Single substitutions in a nanobody designed against a CARDB domain

The target was a CARDB domain-containing protein from Brevibacillus.

Target sequence: MSERKHRTQIVRTTGILQNNLGVALTAHLDLVNLNNDPVEVRVQVLNWGNAVTQTNPVSTLLDITQTLLGNTRMAFNATVPASFHYEVRLSVGCNNDSEGDNVLLTTYGRTAVGGGQVVGLSVLDSQFQTVTVESCF

Starting nanobody sequence: QVQLVESGGGLVQPGGSLRLSCAASGFTFSNADVNWYRQVPGQGLEWVTSILASGRTFYADSVKGRFTVSRDNPKSTVSLQMNSLKPEDTGVYYCMAFDTVPDDRFHWGQGTQVTVSS

Modelled complex:
């Protein structure tokens, strides 16, 4: 009897951030693929709302699946309404390769003119938490 | 060349209505998020409303229920219907847009003045 292996997907997340007082206009997502080969990436910015307790995201602020060429940087931007809680997620492919380890993401909140970074909304790649889900995208 | 042009501002009495428009050119409008901000004299820039490329909308608490944002992708325009206007809604209204995929620049209009007074 052949075994069907359920492929798990590695998701990397900021956890919950808040655009308190609207100090940021957008969330900027900066990705780099340090592999030689292209990888499929999914970037999400999830709206968790303003309630004290929230089950599941209220809505989605960004959800893009994109092929990211080898040795290539790409950026994405999402609207982040003032005072909303949000979460940034990165997912990389579902194959049995380690290419996901070589895709790095930094996110930061950006101010109006000049796109200045908001310190409290900046998350470096090493600060993302890794979670495992049972199904791929 | 990317351009955003606001129109529709003016003087209105409290309780009145105005409809602002933001006309866009020079980028793929259907992929863009569009935001409205206002600048009140002596205060910083205040977020008013957003309409995402998906069509999903968000409103600041101060305008919820009174303002409605909409988009017309074939015409590359966003409209802001402002009802039940109050003196505290006075300010310069700006639209801002960005493409959600590889564009590091915010695109701003020149602004349109809204004045609510007796």
């Amino acid at each position: 009897m052949s075994e069907r292996k359920h492929r798990t997907q590695i998701v990397r997340t900021t956890g919950i951030l808040q655009n308190n007082l609207g100090v940021a206009l957008t969330a900027h997502l900066d990705l780099v693929n340090l592999n030689n080969d292209p990888v499929e990436v999914r970037v999400q910015v999830l709206n968790w709302g303003n309630a004290v307790t929230q089950t599941n995201p209220v809505s989605t602020l960004l959800d893009i699946t994109q092929t990211l060429l080898g040795n290539t940087r790409m950026a994405f931007n999402a609207t982040v309404p003032a005072s909303f809680h949000y979460e940034v997620r990165l997912s990389v492919g579902c194959n049995n390769d380690s290419e996901g380890d070589n895709v790095l993401l930094t996110t930061y909140g950006r101010t109006a003119v000049g796109g200045g970074q908001v310190v409290g909304l900046s998350v470096l790649d090493s600060q993302f938490q890794t979670v495992t889900v049972e199904s791929c995208f | 060349q990317v351009q955003l042009v606001e129109s529709g501002g003016g003087l209105v009495q409290p309780g009145g209505s105005l409809r602002l428009s933001c006309a866009a050119s020079g980028f793929t409008f259907s992929n863009a998020d569009v935001n409205w901000y206002r600048q009140v004299p002596g205060q910083g820039l205040e977020w008013v409303t957003s309409i995402l490329a998906s069509g999903r909308t968000f409103y600041a608490d101060s305008v919820k229920g009174r303002f409605t944002v909409s988009r017309d992708n074939p015409k590359s325009t966003v409209s802001l219907q402002m009802n039940s206007l109050k003196p505290e809604d006075t300010g310069v209204y700006y639209c801002m847009a960005f493409d959600t995929v590889p564009d590091d620049r915010f695109h701003w209009g020149q602004g349109t003045q809204v004045t609510v007074s007796s």

All structures and binding outcomes described here were computed, and none was measured.

The first step was D104N, in CDR3 of the binder (residues are numbered sequentially along each chain). Benchmarked against the parent sequence, the variant ranked about equally for predicted binding. D104 had formed a salt bridge with target R73 and a backbone hydrogen bond to target R110, whereas the neutral asparagine only grazed target N77 and R110. The salt bridge was therefore probably worth little, as is common for charge pairs exposed to water. D104 was retained.

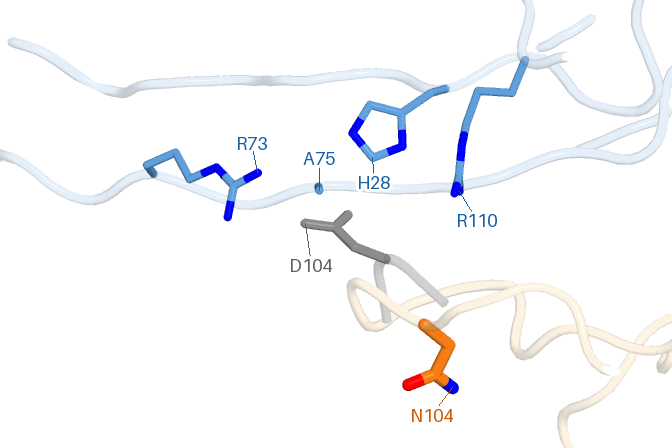
D104N beside target H28, R73, A75 and R110, with the old side chain in gray, the new one in orange and target residues in blue. Each close-up shows one of several predicted models, with close polar atoms joined by dashes; the text counts only contacts that most of the models share.

Carrying F98L, also in CDR3, the modelled complex appeared less stable than that of the parent sequence. The phenylalanine had rested against target T26, N77, A78 and T79, and with leucine no reliable binding pose emerged. A smaller, branched side chain presumably could not cover these strand residues as a flat ring did. The swap was dropped.

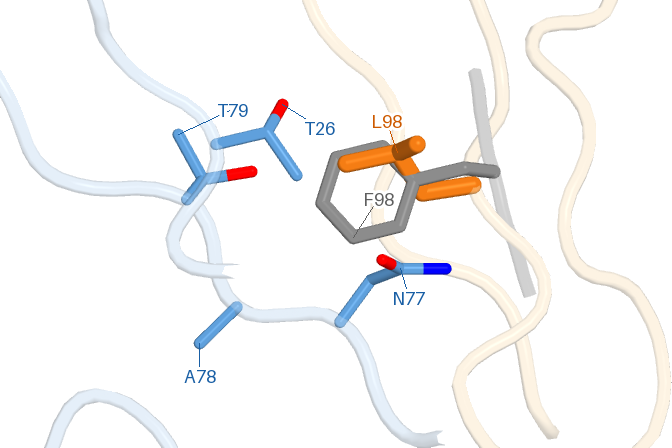
F98L with target T26, N77, A78 and T79.

With F98M, the binder was predicted to bind the target less tightly. Methionine is longer and more flexible than leucine, yet it too left the binder without a well-defined placement on the target. Together, the two swaps suggested that the patch around target T26 and T79 needed the breadth and rigidity of the ring as well as its hydrophobicity. F98 stayed.

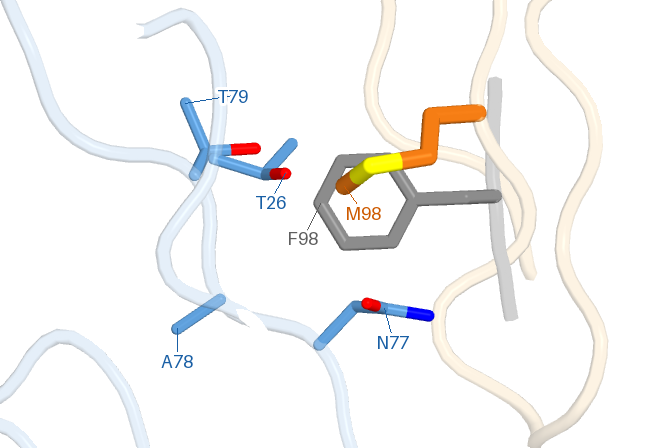
F98M with target T26, N77, A78 and T79.

With D33N, in CDR1, computed binding came out weaker than for the parent sequence. D33 had made hydrogen bonds to both the backbone and the side chain of target T79, while the variant could not be placed with confidence. Asparagine has nearly the same shape, but it lacks the charge and replaces one accepting oxygen with a donor group. That likely spoiled the double interaction, and D33 was kept.

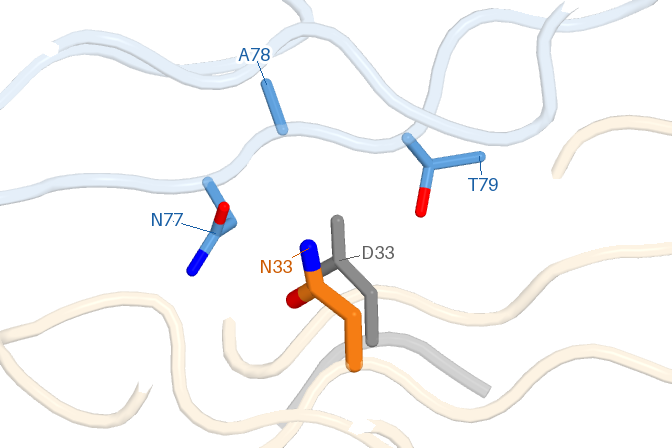
D33N near target N77, A78 and T79.

The CDR2 swap R56Y was predicted to leave the binder sticking to the target much as before. Tyrosine lay against target S59, as arginine had, and elsewhere binder F106 lost its contact with target R110. The positive charge at position 56 thus seemed dispensable, although an aromatic ring offered no advantage. The parent sequence was unchanged.

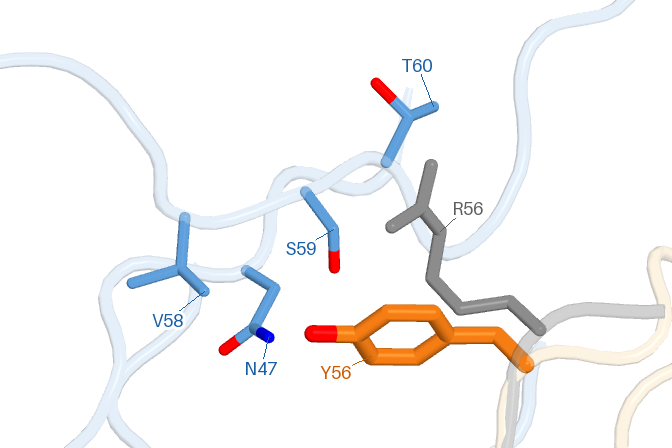
R56Y with target N47, V58, S59 and T60.

In CDR3, the T100S variant ranked level with the parent sequence for predicted binding. Removing the threonine methyl group ended the contact with target L62, but the main-chain hydrogen bond to target N77 survived. This position seemed to contribute chiefly through its backbone, which serine could supply equally well. The swap was not adopted.

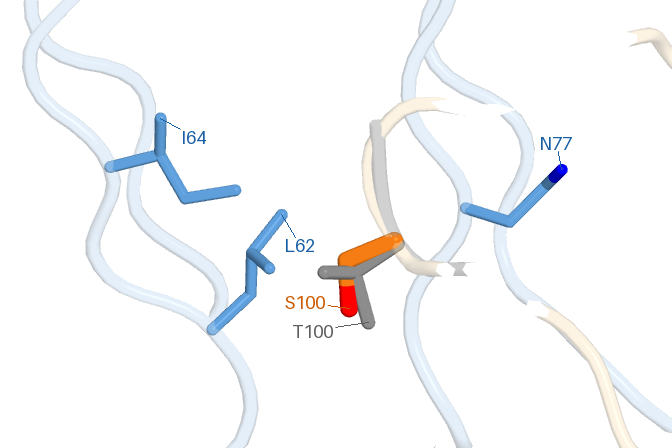
T100S with target L62, I64 and N77.

Carrying D33Q, the complex was modelled as far less stable than that of the parent sequence. Where aspartate had held target T79 by two hydrogen bonds, glutamine yielded no dependable pose. It combines the neutral amide of asparagine with an extra methylene, so both its chemistry and its reach were plausibly mismatched to the site. It was discarded.

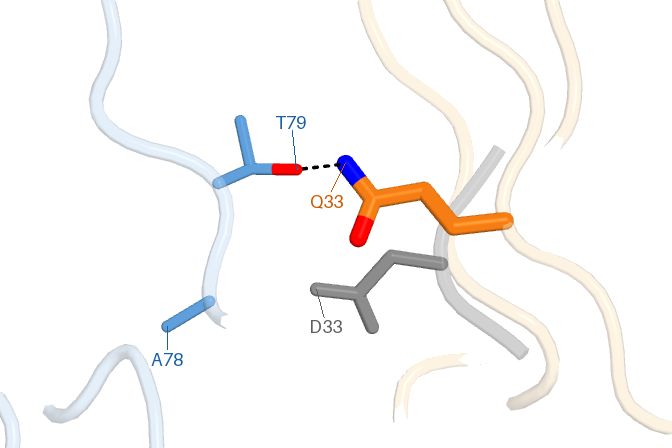
D33Q beside target A78 and T79.

With D33T, the binder appeared in the predictions to bind much less tightly. The position of the nanobody on the target again became uncertain. Threonine offers a single hydroxyl on a short, branched side chain, which was unlikely to engage both the backbone and the side chain of target T79 as the carboxylate had. The aspartate remained.

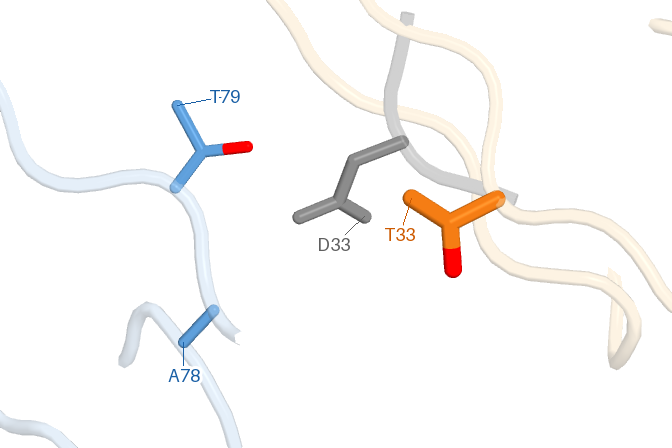
D33T beside target A78 and T79.

With D33S, predicted binding came out far weaker than for the parent sequence, and no convincing pose was found. Since serine is small and unbranched, crowding was an unlikely common explanation for the losses at this position. All four replacements were polar but uncharged, which pointed to the carboxylate itself as the partner that target T79 required. This swap was also set aside.

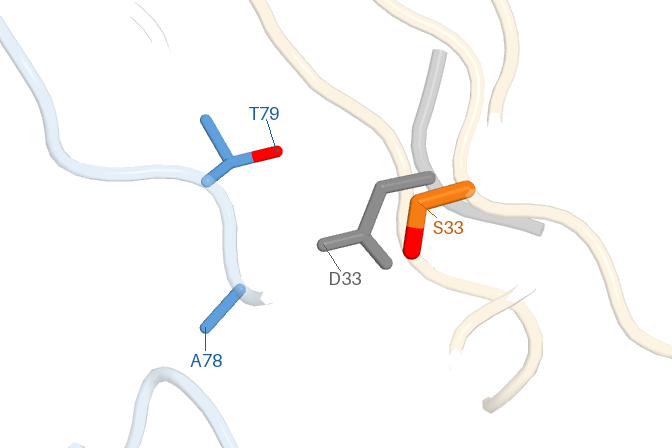
D33S beside target A78 and T79.

R56L made the binder stick more tightly to the target in the model. Leucine took over the contact with target S59, while several framework contacts shifted. Binder Y37 met target A112, binder W47 met target V23 and A24, and binder W108 left target L25. In CDR3, F106 parted from target R110. Arginine, tyrosine and leucine all touched S59, so that contact alone did not explain the gain, though a compact, nonpolar side chain may have let the binder settle better. R56L entered the parent sequence.

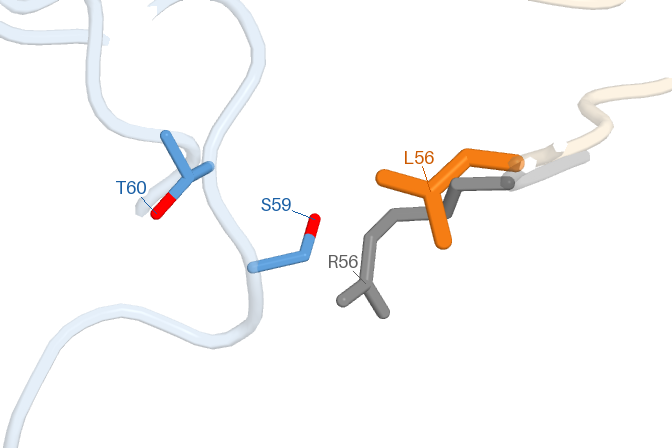
R56L with target S59 and T60.

Benchmarked against this new parent sequence, L56G ranked lower for predicted binding. Glycine kept no lasting contact with the target, and the framework contacts gained with leucine disappeared as binder Y37, M96 and W108 came to rest on target L25. Some side chain against target S59 therefore seemed useful, and glycine may also have loosened CDR2. Leucine was retained.

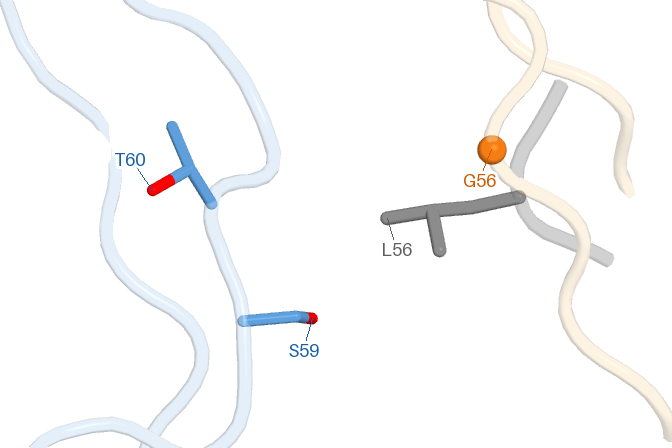
L56G with target S59 and T60.

Carrying S50V, in CDR2, the computed complex appeared much less stable than that of the parent sequence. Serine had only brushed target A24 and T79, whereas valine pressed against T79. At the same time, binder D33 lost its hydrogen bond to the T79 backbone, binder W47 left target V23 and A24, and binder Y37 gained target L25. The added nonpolar bulk probably disturbed the aspartate's hold on T79, at a cost that the new packing could not repay. S50 was kept.

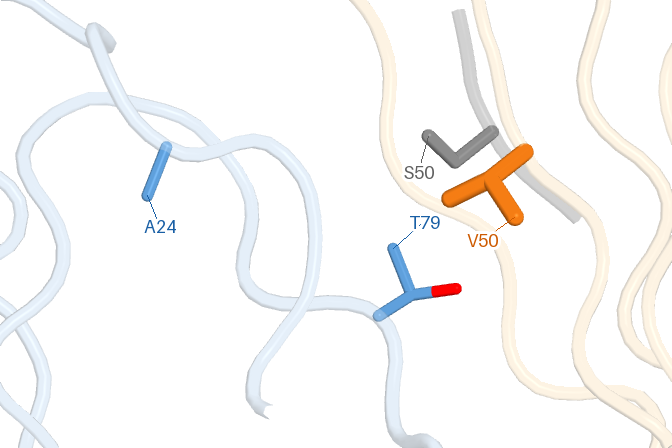
S50V between target A24 and T79.

With F58L, another CDR2 swap, the binder was predicted to bind more tightly. The phenylalanine had packed against target L61, P81 and F84, while leucine made only glancing contact with target N47, S59, L61 and P81. Elsewhere, binder Y37, M96 and F106 all gained contact with target L25, as Y37 left target A112 and binder W47 left target V23 and A24. The local contacts did not account for the improvement, but shedding the ring may have allowed the binder to close around L25. F58L was carried forward alongside R56L.

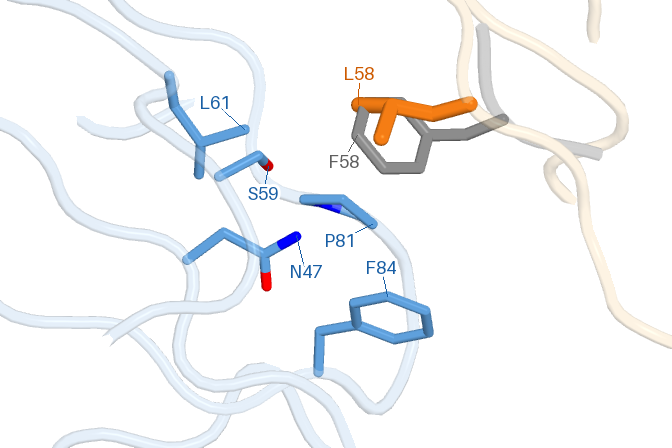
F58L among target N47, S59, L61, P81 and F84.

With F98Y, modelled binding came out far weaker than for the parent sequence. The ring still lay on target T26, N77 and A78, and tyrosine added hydrogen bonds to the backbone and side chain of target T79. However, binder T100 lost both its contact with target L62 and its main-chain hydrogen bond to target N77. Because the L62 contact had been expendable in T100S, the backbone bond was the likelier of the two to matter. Making room for the hydroxyl may have displaced CDR3 from the target strand, and phenylalanine was retained.

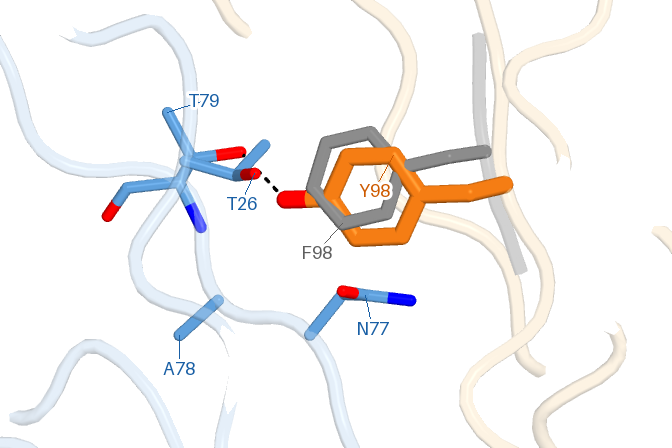
F98Y with target T26, N77, A78 and T79.

The CDR3 swap P102G was predicted to make the binder stick more tightly. Proline had simply packed against target A75. Glycine instead formed a main-chain hydrogen bond with A75 and a further backbone hydrogen bond to target N77, while neighbouring binder D103 gained a salt bridge with target R73. Proline has no amide hydrogen and restricts the chain, so glycine probably gave the loop both a donor and the freedom to align with the target strand. The swap was accepted.

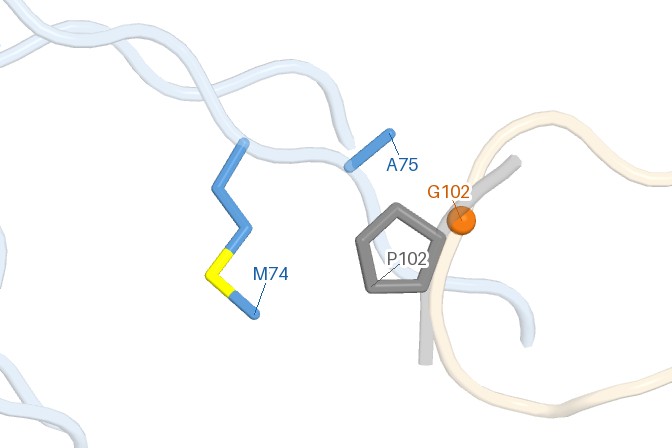
P102G beside target M74 and A75.

The best design overall was thus R56L+F58L+P102G. Its predicted binding was far stronger than that of the starting nanobody, and its interface was modelled with confidence.

Final nanobody sequence: QVQLVESGGGLVQPGGSLRLSCAASGFTFSNADVNWYRQVPGQGLEWVTSILASGLTLYADSVKGRFTVSRDNPKSTVSLQMNSLKPEDTGVYYCMAFDTVGDDRFHWGQGTQVTVSS

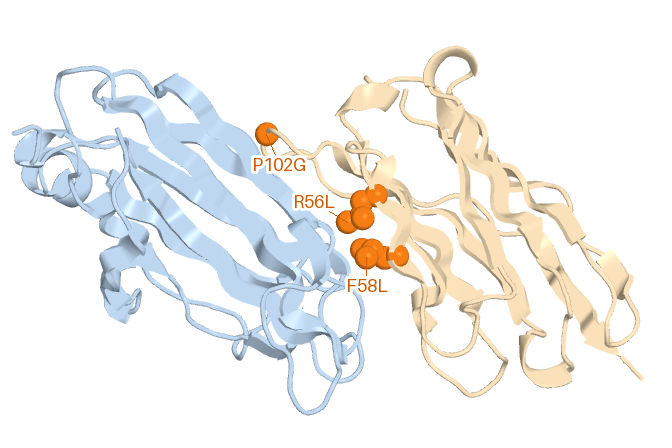
The whole final complex, with the target in pale blue, the binder in pale orange and the side chains that differ from the start as orange spheres.

Taken together, the predictions favored a binder anchored on the target strand running from R73 to T79. Target T79 called for aspartate at binder position 33, and the adjoining patch of T26, N77 and A78 for phenylalanine at 98. Target A75 and N77 were best met by CDR3 backbone, with glycine at 102 and either threonine or serine at 100. In CDR2, leucine was preferred at both 56 and 58, near target S59 and L61. Binder Y37, M96, F106 and W108 surrounded target L25 in the final model, although these positions were never varied. Charge appeared optional at 56 and 104, and the value of D103 remained untested, since it paired with target R73 but also lay near the like-charged target D30. The predictions argued against neutral residues at 33, aliphatic side chains or an added hydroxyl at 98, valine in place of the small serine at 50, glycine at 56 and proline at 102.